# A nanobody on the helices of MerR

A surface that mixes oily and charged side chains poses a chemical problem: a binder must cover the hydrocarbon without stripping water from charges it cannot pair. The site considered here, on the regulatory protein MerR from Thermodesulfobium, was such a surface, mostly helical and bordered by glutamates and lysines. Every structure and every effect on binding described here was computed, and none was measured.

Target sequence: MPETSGFYAISIVSKMLSIHPQTIRRYEELGLICPKKLAGKTRVFSDEDIEILKKIQEFTKDLGINIAGVEVILRLSKRVEELESEVSRLNNLLKSISQEKEGENNESR

Starting nanobody: QVQLVETGGGLVQPGGSLRLSCTASGFIFSLNVFTWYRQAPGKQRELVAVIFPAPSAANYTDSVRGRFTISRDNTKNMVYLQMNSLKPEDTAVYYCNVLTKNSWGQGTQVTVSS

The predicted pose of the binder on its target:
């Protein structure tokens, strides 16, 4: 079962973080966490999902930022991370194109 | 690779001040949200402060509000924590972190003792 290999059922997550299951599902609907569905029916939460939920709690409870502000903060930060990853991918592609061009010259000889 | 290096800790008397520094690399510094955390012996790690990219805005937990100031220098890729009016309760290892990166440095020890 997923709860023993870094995957957690919603009941375990709810107890672990003291977050009502309904609130966890709301965060999923907002796209802040992306749990998987085992066999199309049971939601399981990864360690990454747990870390995001912890950050939401820290920002709301410990810093007093309302949930709408936290949503914007997390969404924009996720976009930055995605763009950083895309830049890395494109740089690797450019490097591969340069290596392919070098290999084609060698083959034509 | 994400790298975070904390410096500036030390031994200080109650009421004293320290300035912690965090050098950050491996990502676009100016676009990221930075946090300071602390962990006292036998306690869970706790959030202390956050600073957002632009406009630079800071927020603090109640335990440090008015005493600590988080700041950033995008030209030097540095994050700072100015700690004033230090109390024995502030004794901990202090860590900087980046909101979306699960990478931790070794931290820097702050000890407030008479």
């Amino acid at each position: 079962m997923p709860e023993t290999s870094g995957f957690y059922a919603i009941s375990i997550v709810s107890k672990m973080l003291s977050i009502h299951p309904q609130t966890i599902r709301r965060y999923e609907e907002l796209g802040l966490i992306c749990p998987k569905k085992l066999a199309g029916k049971t939601r399981v939460f990864s360690d990454e999902d747990i870390e995001i939920l912890k950050k939401i709690q820290e920002f709301t409870k410990d810093l007093g930022i309302n949930i709408a502000g936290v949503e914007v903060i997390l969404r924009l930060s996720k976009r930055v991370e995605e763009l950083e990853s895309e830049v890395s991918r494109l740089n690797n592609l450019l490097k591969s194109i340069s290596q392919e061009k070098e290999g084609e010259n060698n083959e034509s000889r | 690779q994400v790298q975070l290096v904390e410096t500036g800790g030390g031994l200080v008397q109650p009421g004293g001040s320290l300035r912690l520094s965090c050098t950050a690399s491996g990502f676009i510094f100016s676009l990221n949200v930075f946090t300071w955390y602390r962990q006292a012996p036998g306690k869970q790690r706790e959030l202390v402060a956050v600073i957002f990219p632009a406009p630079s805005a800071a927020n603090y937990t109640d335990s440090v509000r008015g005493r600590f100031t988080i700041s950033r220098d995008n030209t030097k890729n540095m994050v700072y924590l100015q700690m004033n009016s230090l109390k024995p309760e502030d004794t901990a290892v202090y860590y900087c972190n980046v909101l979306t990166k699960n990478s931790w440095g070794q931290g820097t020890q702050v000890t407030v003792s008479s």

Residues are numbered sequentially along each chain, without an antibody numbering scheme. All substitutions were in the nanobody, and each round was compared with the incumbent, the best design up to then.

## The CDR3 and CDR2 loops

Round 1 made Thr100Tyr in CDR3, where threonine rested against target Ser77. The substitution was predicted to be harmless but no improvement, and was not kept. Tyrosine reached target Ile52, Leu74, Ser77, Lys78 and Glu81 and hydrogen-bonded to the Leu74 backbone. Meanwhile binder Phe52 lost touch with target Phe59, so gains may have been offset by shifts elsewhere.

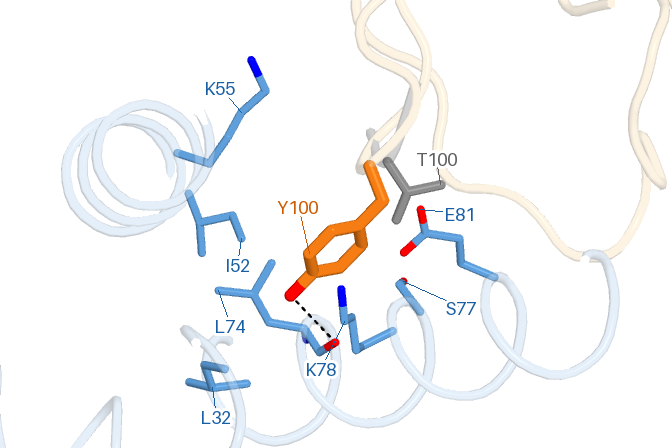
Thr100Tyr near target Ile52, Leu74, Ser77, Lys78 and Glu81, with the old side chain gray, the new one orange and target residues blue. Only one of the repeated predictions is pictured each time, with dashes for its possible hydrogen bonds; some don't hold up in repeat predictions, and the text doesn't count them.

In round 2, Asn59Ser shortened a CDR2 side chain that lay on target Leu63. The prediction was again neutral, and the incumbent stayed. Serine still touched that leucine, suggesting that the amide was dispensable.

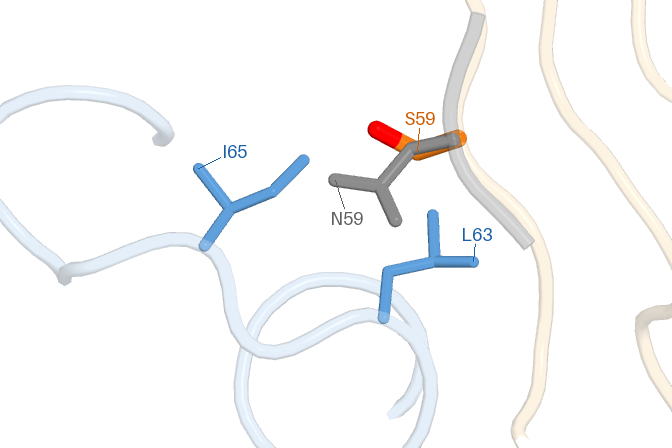
Asn59Ser beside target Leu63 and Ile65.

Round 3 tried Thr100Val, replacing the threonine on target Ser77 with a nonpolar residue of similar shape. This too was predicted to be harmless, without displacing the incumbent. Valine touched target Ser77 and Glu81, but exchanging a hydroxyl for a methyl apparently achieved little.

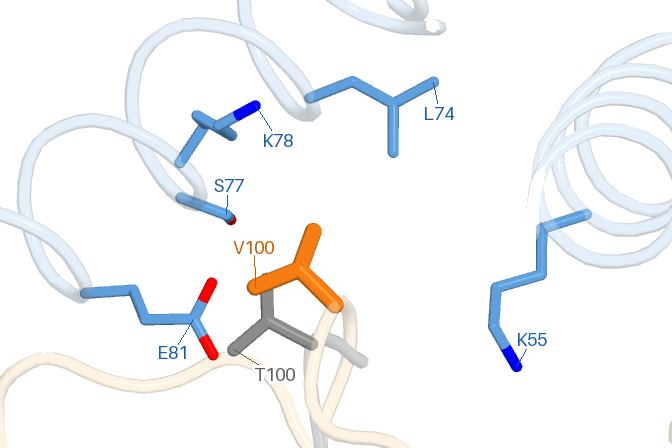
Thr100Val with target Leu74, Ser77, Lys78 and Glu81.

Thr100Leu, in round 4, put a longer aliphatic chain at the same contact with target Ser77. It was predicted to be helpful and became the incumbent. Leucine lay against target Ser77 and Lys78, while binder Tyr37 gained a hydrogen bond to target Lys55. A lysine's stem is hydrocarbon, and leucine may have covered it without tyrosine's bulk.

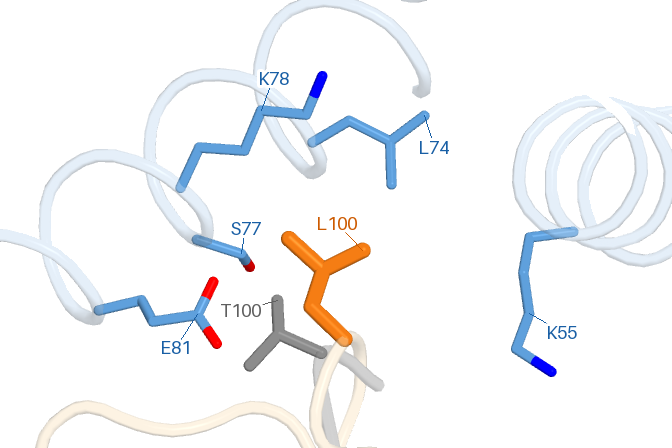
Thr100Leu with target Lys55, Ser77, Lys78 and Glu81.

## The hydrophobic patch around target Phe59

Round 5 combined Val50Trp and Phe52Ile in CDR2. Valine had touched target Leu63, and phenylalanine had touched target Phe59, Ile65 and Ile73. The pair was predicted to be very harmful and was discarded. No reliable bound arrangement emerged, so there were no contacts to interpret. Crowding by tryptophan and loss of the phenyl ring were both possible causes.

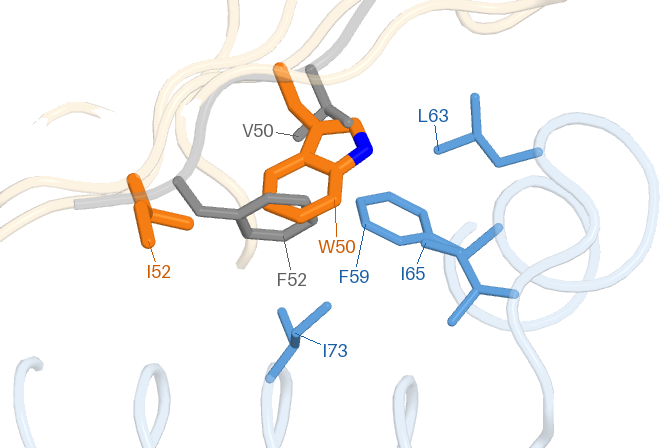
Val50Trp and Phe52Ile with target Phe59, Leu63, Ile65 and Ile73.

Round 6 paired Thr35Ile in CDR1 with Phe52Tyr. Threonine had no consistent partner, while phenylalanine lay on target Phe59, Ile65 and Ile73. Together they were predicted to be helpful, and both were carried forward. Binder Ile35 and Val50 now met target Phe59, Tyr52 kept only target Ile73, and binder Asn59 reached target Ile65. Better aliphatic cover of the target's phenyl ring was a plausible reason, although neither substitution was tested alone.

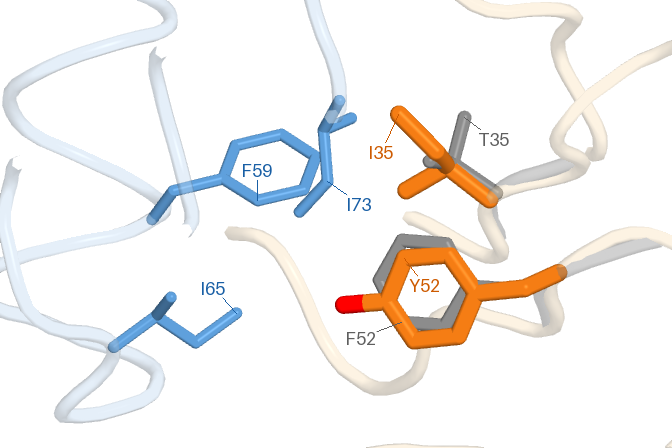
Thr35Ile and Phe52Tyr with target Phe59, Ile65 and Ile73.

In round 7, Leu99Tyr enlarged a CDR3 residue nestled among target Lys55, Phe59, Leu74 and Ser77. The predicted effect was severely harmful, and leucine stayed. Tyrosine retained those neighbors and added target Ile73, so the contacts alone did not explain the loss. A rigid ring may have fitted this space less comfortably than a branched chain.

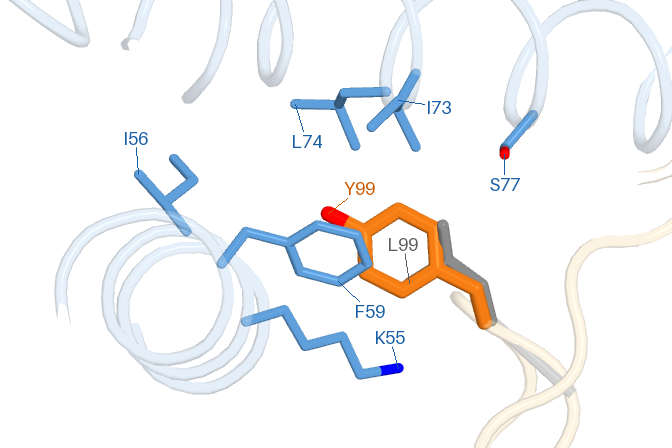
Leu99Tyr among target Lys55, Phe59, Ile73, Leu74 and Ser77.

## Loop contacts across the helical face

Round 8 made Leu31His and Ile35Val in CDR1, where the old residues touched target Val80 and Phe59, respectively. This combination was rejected, being predicted to be strongly harmful. Histidine remained on target Val80, but valine had no lasting contact. Either a polar ring on a nonpolar partner or the shortened reach toward target Phe59 could have been responsible.

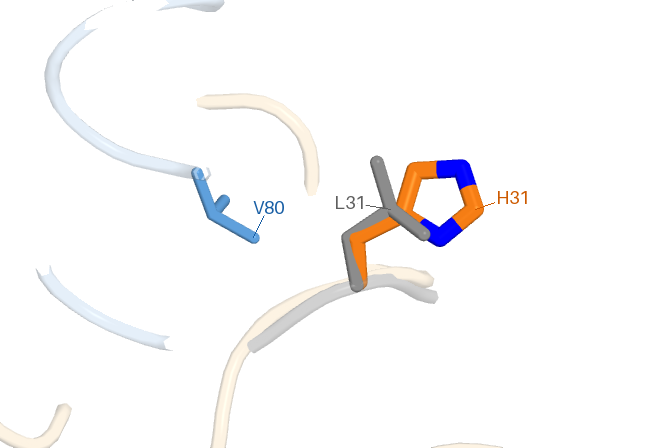
Leu31His beside target Val80.

Asn59Leu and Leu100Gln came together in round 9. Asparagine had contacted target Leu63 and Ile65, and leucine had contacted target Ser77 and Lys78. The pair was predicted to be very harmful and was dropped. Binder Leu59 kept the same partners, while Gln100 touched target Ser77 and Val80, leaving Lys78. Binder Arg45 formed a salt bridge with target Glu51 but also approached the like charge of target Lys55, and binder Val50 lost target Phe59. Blame could not be assigned to either substitution.

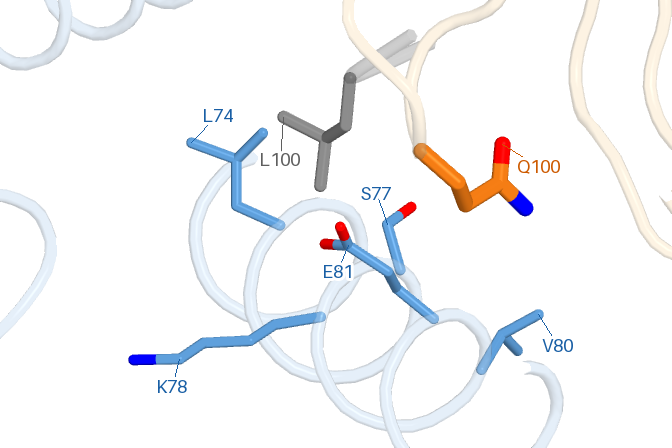
Leu100Gln with target Ser77, Lys78, Val80 and Glu81.

Round 10 tested Leu99Trp at the site bounded by target Lys55, Phe59, Leu74 and Ser77. Predicted binding suffered greatly, and the incumbent stood. Tryptophan gained target Ile73 and a backbone hydrogen bond to target Lys55, but lost Ser77, and binder Tyr37 lost its own bond to that lysine. As with tyrosine, the ring was probably too bulky.

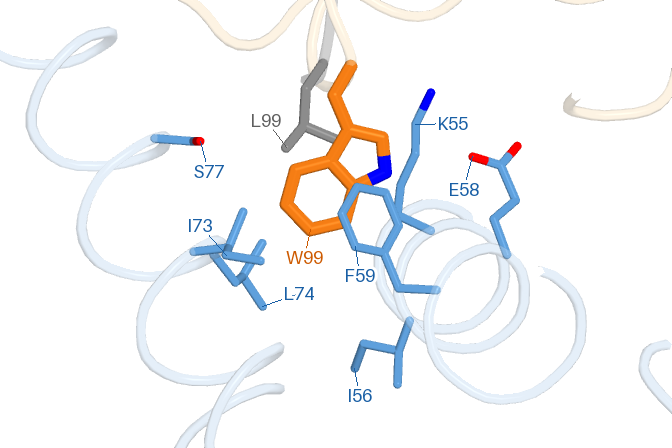
Leu99Trp among target Lys55, Phe59, Ile73, Leu74 and Ser77.

Round 11 joined Tyr52Ser to Leu99Tyr, replacing the ring on target Ile73 and the leucine on target Lys55, Phe59, Leu74 and Ser77. The result, predicted to be highly harmful, was set aside. Serine had no steady partner, although binder Tyr99 and Val33 reached target Ile73. Binder Tyr37 lost target Glu58, and binder Val50 lost target Phe59. Because Leu99Tyr had done badly alone, serine's share was uncertain.

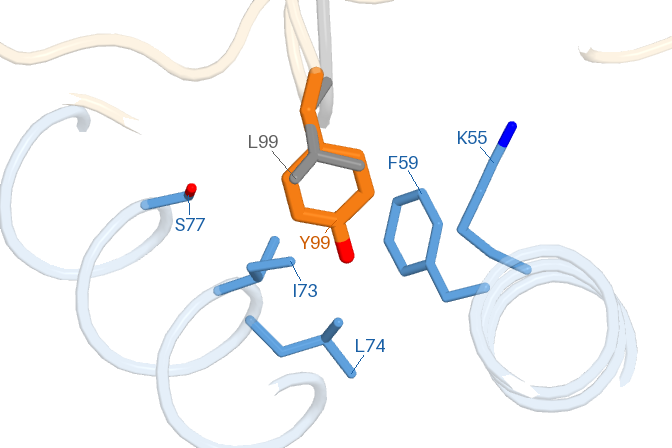
Leu99Tyr with target Lys55, Phe59, Ile73, Leu74 and Ser77.

## The charged borders and neighboring CDR3 contacts

In round 12, Phe27Glu changed a CDR1 residue that only grazed target Glu84. It was predicted to be harmful and was not adopted. Glutamate found no stable partner. Repulsion from the target's acid, or loss of a ring that supported the loop, might have explained this.

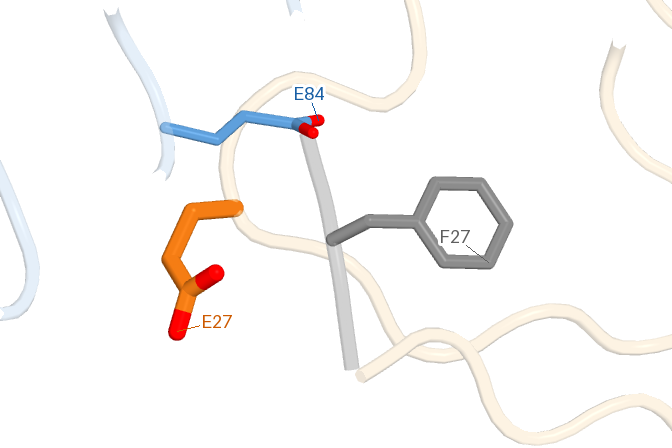
Phe27Glu near target Glu84.

Round 13 made Leu100Ser, trimming the chain that lay on target Ser77 and Lys78. A harmful effect was predicted, so leucine remained. Serine merely brushed target Ser77 and Glu81, presumably too short to cover the lysine stem.

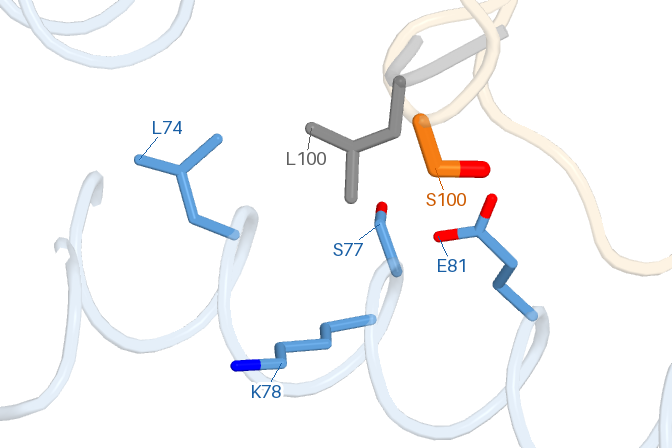
Leu100Ser with target Ser77, Lys78 and Glu81.

Round 14 combined Leu100Asp with Lys101His. Leucine had rested on target Ser77 and Lys78, and lysine had formed a salt bridge with target Glu84. The pair was predicted to be very harmful, leaving the incumbent in place. Aspartate hydrogen-bonded to target Ser77 and the Lys78 backbone, but lay against Glu81. Histidine offered target Glu84 a hydrogen bond in place of the salt bridge. Both changes plausibly worsened the charge match with this acidic edge.

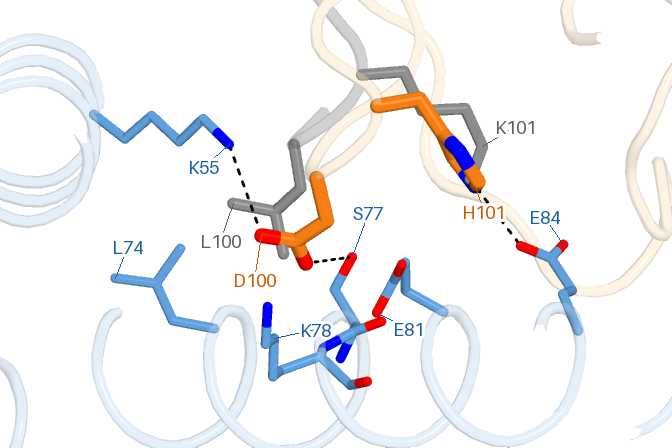
Leu100Asp and Lys101His with target Ser77, Lys78, Glu81 and Glu84.

In round 15, Ile35Phe and Leu99Tyr replaced residues that both touched target Phe59, the leucine also meeting target Lys55, Leu74 and Ser77. The combination was predicted to be severely harmful and was discarded. The complex could not be modelled with confidence. The rings may have crowded each other, but Leu99Tyr alone had already been costly.

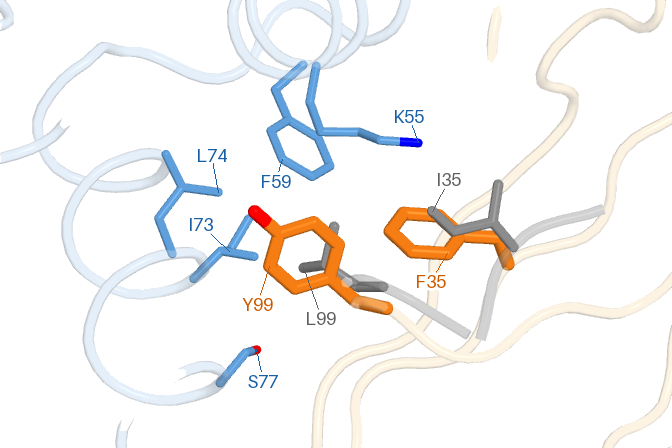
Ile35Phe and Leu99Tyr with target Lys55, Phe59, Ile73 and Leu74.

Round 16 made Leu100Ile and Asn102His in CDR3. Leucine had covered target Ser77 and Lys78, whereas asparagine had no regular partner. This pair was predicted to be helpful and gave the new incumbent. Isoleucine added target Glu81, histidine met target Glu48, and binder Arg45 formed salt bridges with target Glu51 and Glu58. Binder Tyr37 lost its bond to target Lys55, and binder Asn59 left target Ile65. Wider engagement of the acidic border may have outweighed those losses, though the substitutions' separate contributions were unknown.

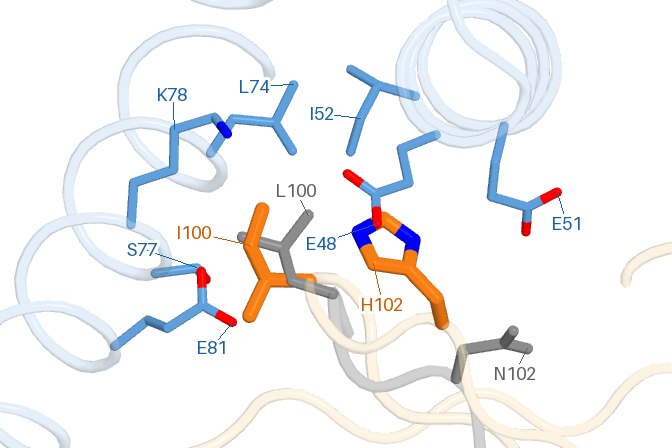
Leu100Ile and Asn102His with target Glu48, Glu51, Ser77, Lys78 and Glu81.

Round 17 tried Ile28Leu in CDR1, where isoleucine touched target Glu84 and hydrogen-bonded to it through the backbone. The swap was predicted to be harmless, with no gain, so isoleucine stayed. Leucine kept the contact without the hydrogen bond, suggesting that this bond mattered little.

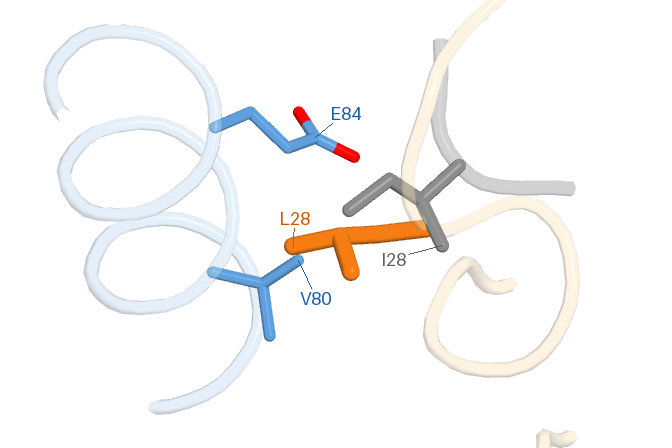
Ile28Leu beside target Val80 and Glu84.

## The whole interface

The best design was the incumbent from round 16, carrying Thr35Ile, Phe52Tyr, Thr100Ile and Asn102His. Its interface was modelled with confidence, and it was predicted to bind far better than the starting nanobody.

Final nanobody: QVQLVETGGGLVQPGGSLRLSCTASGFIFSLNVFIWYRQAPGKQRELVAVIYPAPSAANYTDSVRGRFTISRDNTKNMVYLQMNSLKPEDTAVYYCNVLIKHSWGQGTQVTVSS

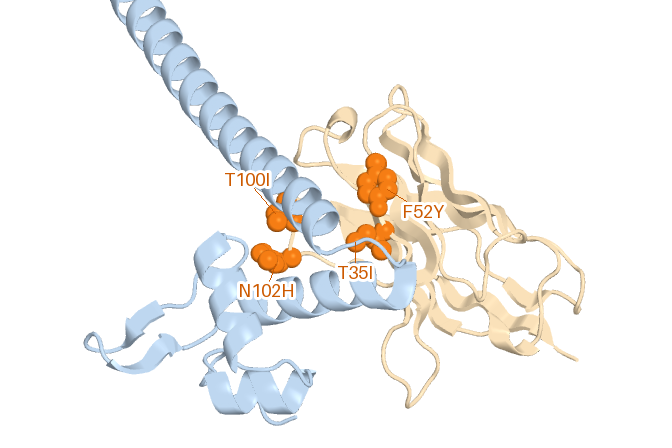
The final complex, with the target pale blue, the binder pale orange and side chains that differ from the start shown as orange spheres.

The predictions favored aliphatic cover of target Phe59 by binder Ile35, Leu47, Val50 and Leu99, with an aromatic residue at binder position 52 against target Ile73. At binder position 100, they favored leucine or isoleucine lying across target Ser77 and Lys78.

Around this core, the favored design met the target's acids with positive or hydrogen-bonding groups: binder Arg45 at Glu51 and Glu58, Tyr37 at Glu58, Lys101 at Glu81 and Glu84, and Asn32 at Glu84. Binder His102 lay against target Glu48, and the CDR3 backbone hydrogen-bonded to target Lys55.

The predictions argued against large rings at binder position 99, serine at 100 and glutamate at 27. Less certainly, because they were tested only in pairs, they also disfavored bulky rings at binder positions 35 and 50, valine at 35, polar replacements at 31 and 100, and loss of the ring at 52 or the positive charge at 101.